Biochemist: What surface does this antibody Fv cover on its target, a cupin domain from Bacillota?

Target: MVVKLNNMEKQVRSELKGGKGDIHFLNCVSKDTIPNCRLLSYMTIPPEGSIGEHEHVEETECYVIKSGKGVVIDNGKKIDISAGDVVITGNGDVHSVINTENEDLEILAFIVLN

Starting Fv: VH: QVQLQESGPGLVKPSETLSLTCTVSGFSGNRGFRHWVRQAPGKGLEWLGVIRYNGKTNYNTPFTSRLTISVDTSKNQFSLKLSSVTAADTAVYYCAREDEDDGEHWGQGTLVTVSS VL: EIVLTQSPDFQSVTPKEKVTITCRASQSVYFVLHWYQQKPDQSPKLLIKHANTLESGIPSRFSGSGSGTDFTLTINSLEAEDAATYYCQQRLELPRTFGQGTKLEIK

The two are predicted to dock like this:
Amino acid sequence: MVVKLNNMEKQVRSELKGGKGDIHFLNCVSKDTIPNCRLLSYMTIPPEGSIGEHEHVEETECYVIKSGKGVVIDNGKKIDISAGDVVITGNGDVHSVINTENEDLEILAFIVLN
Amino acid sequence: QVQLQESGPGLVKPSETLSLTCTVSGFSGNRGFRHWVRQAPGKGLEWLGVIRYNGKTNYNTPFTSRLTISVDTSKNQFSLKLSSVTAADTAVYYCAREDEDDGEHWGQGTLVTVSS
Amino acid sequence: EIVLTQSPDFQSVTPKEKVTITCRASQSVYFVLHWYQQKPDQSPKLLIKHANTLESGIPSRFSGSGSGTDFTLTINSLEAEDAATYYCQQRLELPRTFGQGTKLEIK
Repeated sequence: MVVKLNNMEKQVRSELKGGKGDIHFLNCVSKDTIPNCRLLSYMTIPPEGSIGEHEHVEETECYVIKSGKGVVIDNGKKIDISAGDVVITGNGDVHSVINTENEDLEILAFIVLN
Repeated sequence: QVQLQESGPGLVKPSETLSLTCTVSGFSGNRGFRHWVRQAPGKGLEWLGVIRYNGKTNYNTPFTSRLTISVDTSKNQFSLKLSSVTAADTAVYYCAREDEDDGEHWGQGTLVTVSS
Repeated sequence: EIVLTQSPDFQSVTPKEKVTITCRASQSVYFVLHWYQQKPDQSPKLLIKHANTLESGIPSRFSGSGSGTDFTLTINSLEAEDAATYYCQQRLELPRTFGQGTKLEIK
């Protein structure tokens, strides 16, 4: 199966997880398309945008940083991120992500169920 | 509506343990971040610590050796224990809960006096 | 830890005037700074999230600005009910920290 970029579902989520701004999603697949994966999406976080601090329960979220720079708050600790970095947030962990630059922060995000 | 209420002794002797409970109503479950904040009379707000869904805690640096925050989800309660108190621990103690969907709610606060 | 310093500590103000309160962080908190209002004998009330996002139910005379280390809370056309102590709070990292507070009193 090949999902073409122009056929992906577009979604805008405002103040996601209590964050700032509008986060633009391209949802690569619908739920249940990939076994044990409930999300596979490109996310675009605009300048001064963020995904608020949130918990993951019985799942693991992975962010692959495609372009841009920012900060992840990983269980209360600030860690710089840039293109090529991978952020892994496991069961019971808490994270947020903040775009610190004047350019879009682009992320491939996926969530694996435990 | 989500509501928080602090309870516990208003007077604690020096060197003893200050113990407070926050009861949450209008919500059930274990999601969200549960905080304690205090305010000495005439002073500013001081963040004490947080407990998360998985029971992990983070405490403000001065309190790491004396502070314990715990949760009892079966009673919709979370608690604060501060050991070895002195007069400097006299304050109004607030509980607060924040959740990605329900926003932020505070208790009304309770004064705890540390005195002989 | 991140220290927040507010200015002024105290201000006596006249109704309908514009009031500004500043908050300076010891290191960048980007936009992750909140403002609280606390009236006597009440719990703190969240006014502004993330430097400039007005919390639901808060009057539009309140606004916030700034990023990095320098932030401002503005009250356009002050009302008598706005007499309170105002705190900034950073939520970039733990421990969360508050500014020392700015008390506004009505002349």

Structural biologist: Several strands and their neighboring loops, mixing charged and hydrophobic side chains. Every structure and binding outcome here is a computed prediction, not a measurement. Numbering is sequential along each chain, and each step mutates the template, the best design so far.

Biochemist: With heavy-chain Y53E/light-chain Y30G, would the complex be more or less stable?

Structural biologist: Far less stable, by prediction. Heavy-chain Tyr53 makes a backbone hydrogen bond to target Glu55 and rests against Val57, while light-chain Tyr30 covers target Val71 and Thr100. The mutant cannot be placed reliably, so charge repulsion and lost packing are only plausible causes.

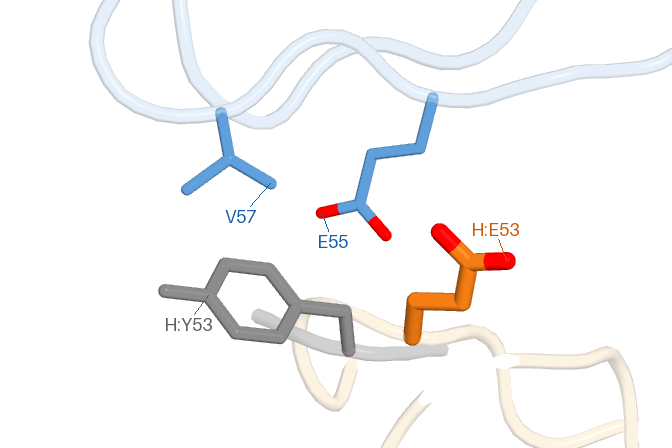
Heavy-chain Y53E beside target Glu55 and Val57, with the old side chain gray, the new one orange and target residues blue. Only one of the repeated predictions is pictured each time, with dashes for its possible hydrogen bonds; the text follows the consensus of the predictions, so the two can differ.

Biochemist: What does heavy-chain Y53V do to affinity?

Structural biologist: Predicted affinity holds steady, so the template stays. Valine keeps the backbone bond and leans on target Glu55 instead of Val57, suggesting the ring is dispensable.

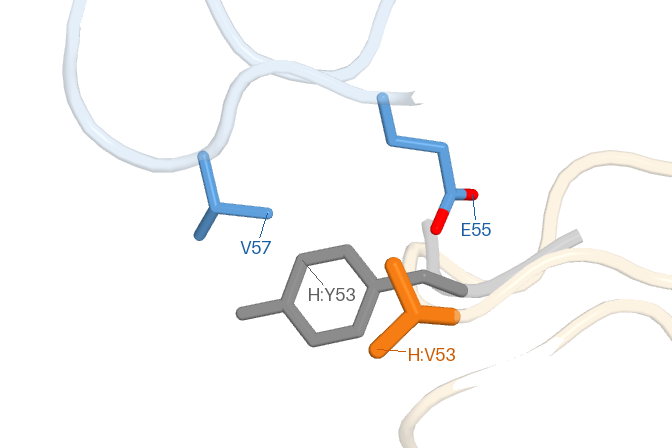
Heavy-chain Y53V beside target Glu55 and Val57.

Biochemist: Does light-chain E93D/L94I reduce affinity?

Structural biologist: No, modelled affinity is about the same. Light-chain Asp93 meets target Lys78, which the glutamate only grazes. Light-chain Ile94 still touches target Gly76 but loses their backbone hydrogen bond. Gains elsewhere, including a salt bridge from heavy-chain Arg52 to target Glu53, may compensate.

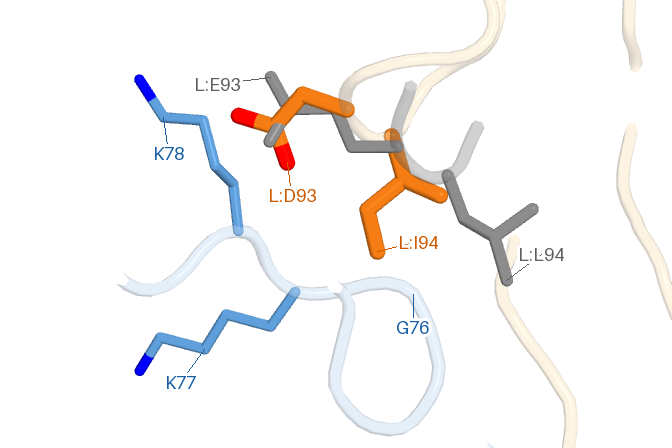
Light-chain E93D/L94I near target Gly76 and Lys78.

Biochemist: Would heavy-chain Y53K/light-chain V32F make the complex more or less stable?

Structural biologist: Far less stable in the prediction, with no trustworthy binding geometry. Light-chain Val32 sits against target Ile98, where phenylalanine may be too bulky. Lysine seems compatible with target Glu55, but this step cannot separate the two mutations.

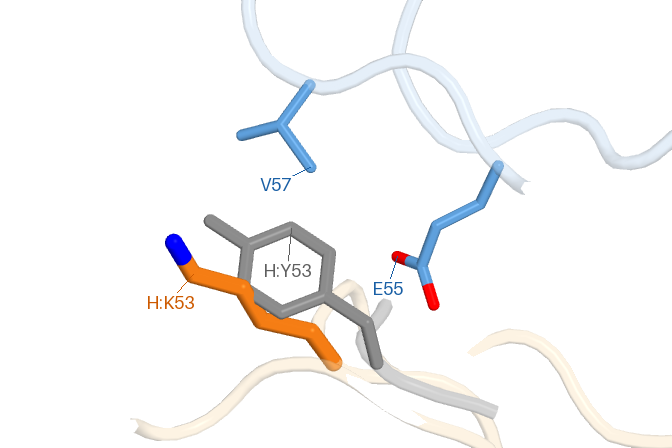
Heavy-chain Y53K beside target Glu55 and Val57.

Biochemist: What does heavy-chain N58Y/light-chain H50E do to affinity?

Structural biologist: It lowers predicted affinity. Light-chain His50 lies against target Gly19 and Lys20, whereas glutamate keeps only the backbone bond to Lys20. Heavy-chain Asn58 brushes target Asn75, and tyrosine finds no lasting partner. Lost histidine packing may contribute, though heavy-chain contacts around target Glu55 also shift.

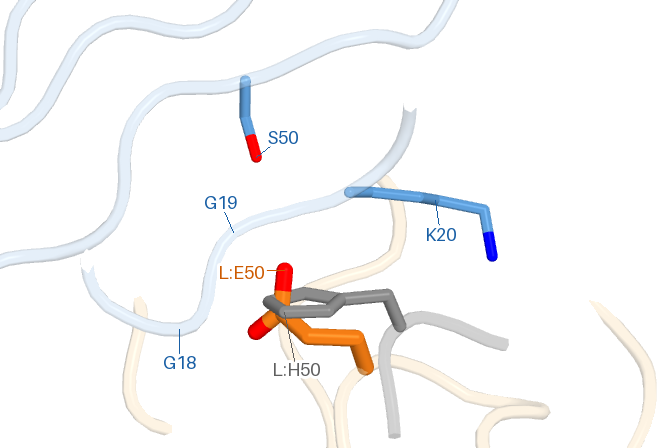
Light-chain H50E near target Gly19 and Lys20.

Biochemist: Does light-chain E93Y/R96K reduce affinity?

Structural biologist: Yes, computed affinity falls. Light-chain Lys96 preserves the salt bridge to target Glu53, and light-chain Tyr93 settles against target Lys78. However, light-chain Val32 loses target Ile98, and the backbone bond to target Gly76 disappears. That bond also goes in the neutral E93D/L94I step, so it is an unconvincing explanation alone.

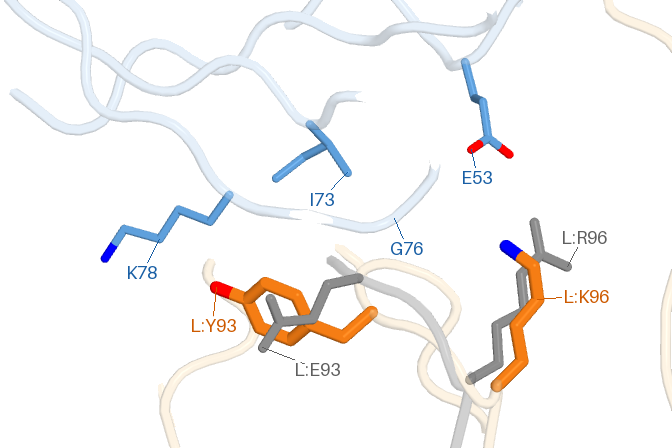
Light-chain E93Y/R96K near target Glu53, Gly76 and Lys78.

Biochemist: With light-chain F31H, would the complex be more or less stable?

Structural biologist: Less stable, as modelled. Light-chain Phe31 nestles among target Lys20, Glu48, Gly49, Ser50 and Ile98. Histidine hydrogen-bonds to Ser50 but retains packing only with Lys20. The polar bond apparently cannot replace the broad fit of a hydrophobic ring.

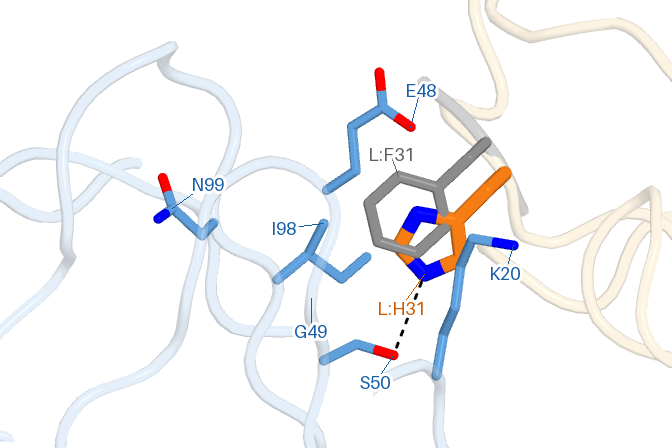
Light-chain F31H among target Lys20, Ser50 and Ile98.

Biochemist: What does heavy-chain E98T/E100G do to affinity?

Structural biologist: It raises predicted affinity, and both mutations enter the template. Heavy-chain Glu98 sits near target Glu53, so threonine, which makes no steady contact, probably relieves repulsion. Heavy-chain Gly100 trades the glutamate's salt bridge to target Lys17 for a backbone hydrogen bond with Gly18, while heavy-chain Asp101 takes over the bridge. Either mutation could drive the gain.

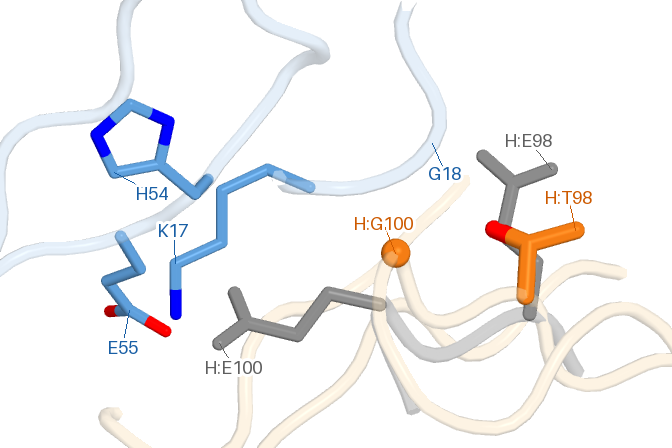
Heavy-chain E98T/E100G near target Lys17, Gly18 and Glu55.

Biochemist: Does light-chain F31H/N52S reduce affinity?

Structural biologist: Yes, it is predicted to. Light-chain Ser52 keeps asparagine's hydrogen bond to target Lys20. Light-chain His31 bonds to target Ser50 and the Glu48 backbone, but again sheds most of phenylalanine's packing. Given its effect alone, F31H is the likelier cause.

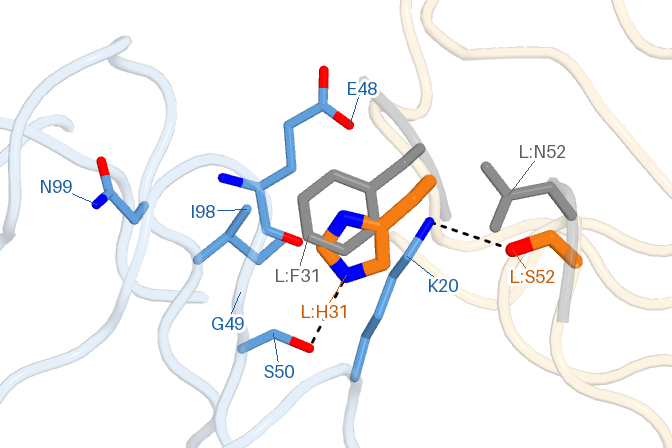
Light-chain F31H/N52S near target Lys20, Glu48 and Ser50.

Biochemist: Would heavy-chain D101E make the complex more or less stable?

Structural biologist: About equally stable, by prediction. Both acids pair with target Lys17, so charge seems to matter more than length. The template keeps aspartate.

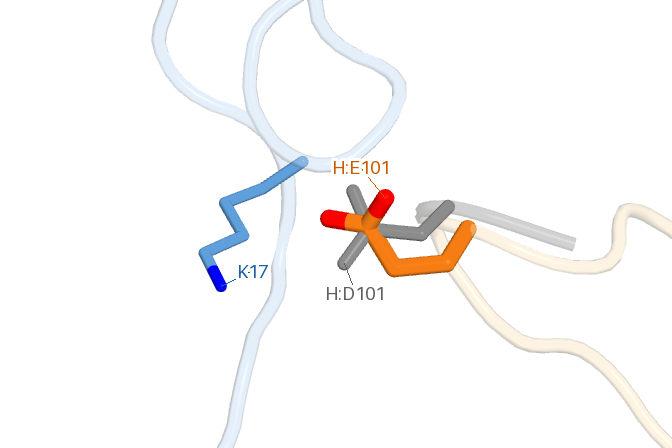
Heavy-chain D101E beside target Lys17.

Biochemist: What does light-chain K49Y do to affinity?

Structural biologist: Nothing meaningful is predicted. This framework position exchanges a salt bridge with target Glu15 for a hydrogen bond and packing against the same residue, apparently an even trade. Lysine stays.

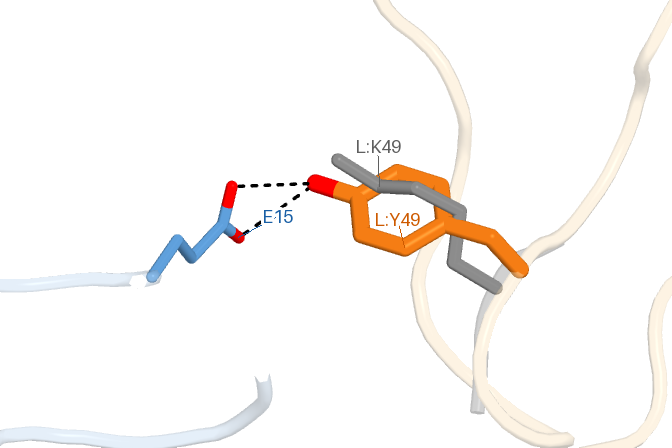
Light-chain K49Y beside target Glu15.

Biochemist: Does heavy-chain F33L reduce affinity?

Structural biologist: No, modelled affinity rises, and leucine joins the template. In the first heavy-chain binding loop, Phe33 touches target Glu53, His54, Glu55 and Val94, and leucine keeps all but His54. Light-chain Leu92 also gains contact with target Lys78. The smaller side chain may fit more comfortably, but the contacts do not clearly explain the gain.

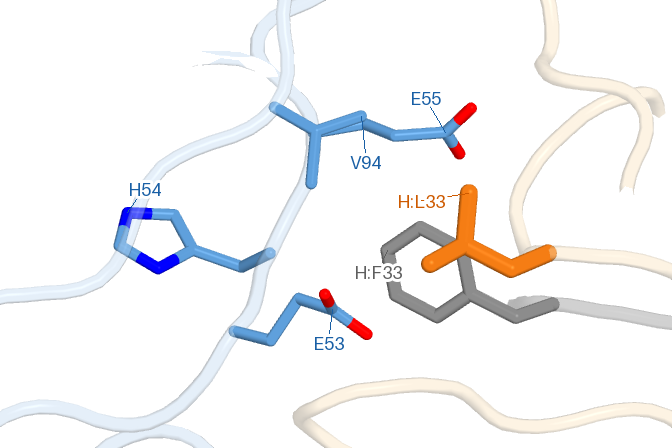
Heavy-chain F33L among target Glu53, His54, Glu55 and Val94.

Biochemist: With heavy-chain Y53R/light-chain L94D, would the complex be more or less stable?

Structural biologist: More stable in the prediction, so the template takes both. Heavy-chain Arg53 keeps contact with target Val57 and forms a salt bridge with Glu55, while heavy-chain Asn54 gains a hydrogen bond to target Asp93. Light-chain Asp94 preserves leucine's contacts with target Gly76. The new charge pair is an attractive explanation, but arginine is never tested alone, and lysine there fares badly alongside light-chain V32F.

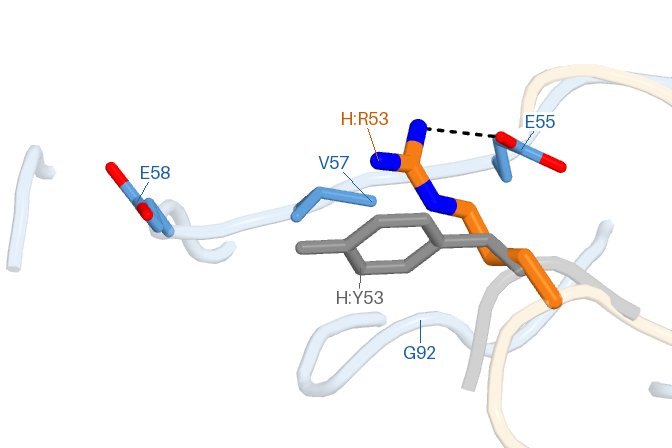
Heavy-chain Y53R near target Glu55 and Val57.

Biochemist: What does heavy-chain K56H/light-chain V32W do to affinity?

Structural biologist: It sharply lowers predicted affinity. Heavy-chain His56 touches target Asn75 but forfeits lysine's salt bridge to Asp93. Light-chain Trp32 spreads beyond target Ile98 onto Ser50 and Ser96, while light-chain Phe31 loses target Gly49, Ser50 and Ile98. Tryptophan seems to crowd out its neighbor, consistent with the V32F step, though neither step isolates bulk.

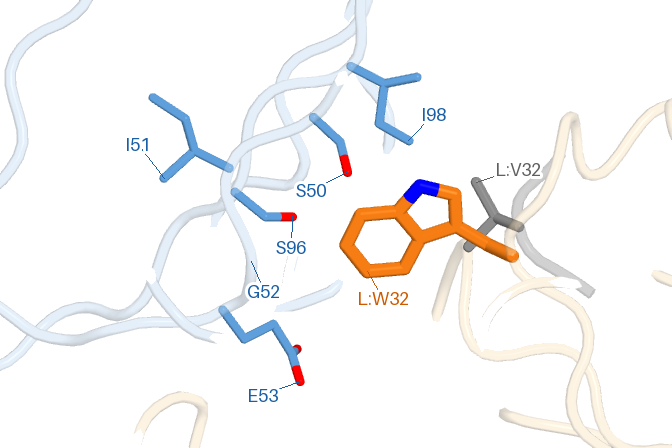
Light-chain V32W near target Ser50, Ser96 and Ile98.

Biochemist: Does light-chain T53S reduce affinity?

Structural biologist: No, computed affinity is essentially unchanged, and the template stands. Light-chain Thr53 only skims target Glu15 and Lys20, and serine just brushes Lys20, so little seems at stake.

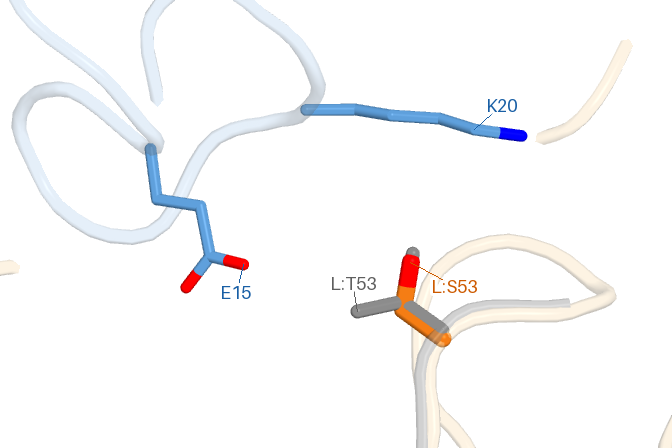
Light-chain T53S near target Glu15 and Lys20.

Biochemist: Which design is best overall?

Structural biologist: The one carrying heavy-chain F33L/Y53R/E98T/E100G and light-chain L94D. It is predicted to bind far better than the start, with a confidently modelled interface.

Final Fv: VH: QVQLQESGPGLVKPSETLSLTCTVSGFSGNRGLRHWVRQAPGKGLEWLGVIRRNGKTNYNTPFTSRLTISVDTSKNQFSLKLSSVTAADTAVYYCARTDGDDGEHWGQGTLVTVSS VL: EIVLTQSPDFQSVTPKEKVTITCRASQSVYFVLHWYQQKPDQSPKLLIKHANTLESGIPSRFSGSGSGTDFTLTINSLEAEDAATYYCQQRLEDPRTFGQGTKLEIK

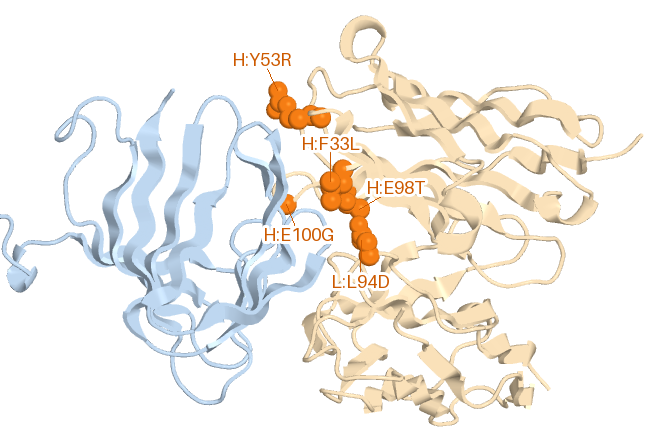
The final complex, with the target pale blue, the binder pale orange and side chains that differ from the start as orange spheres.

Biochemist: So what does this target want from a binder?

Structural biologist: The predictions favor complementary charges: heavy-chain Arg53 and Lys56 facing target Glu55 and Asp93, light-chain Arg96 facing target Glu53, and either acid at heavy-chain 101 for target Lys17. They also favor leucine at heavy-chain 33 against target Val94, and small, uncharged residues at heavy-chain 98 and 100, tested only together.

For packing, they favor light-chain Phe31 beside a compact Val32 over target Ile98, with light-chain Tyr30 and His50 retained. Avoid histidine at light-chain 31. On the less certain evidence of paired mutations, also avoid large rings at light-chain 32 and acids facing target Glu53 or Glu55.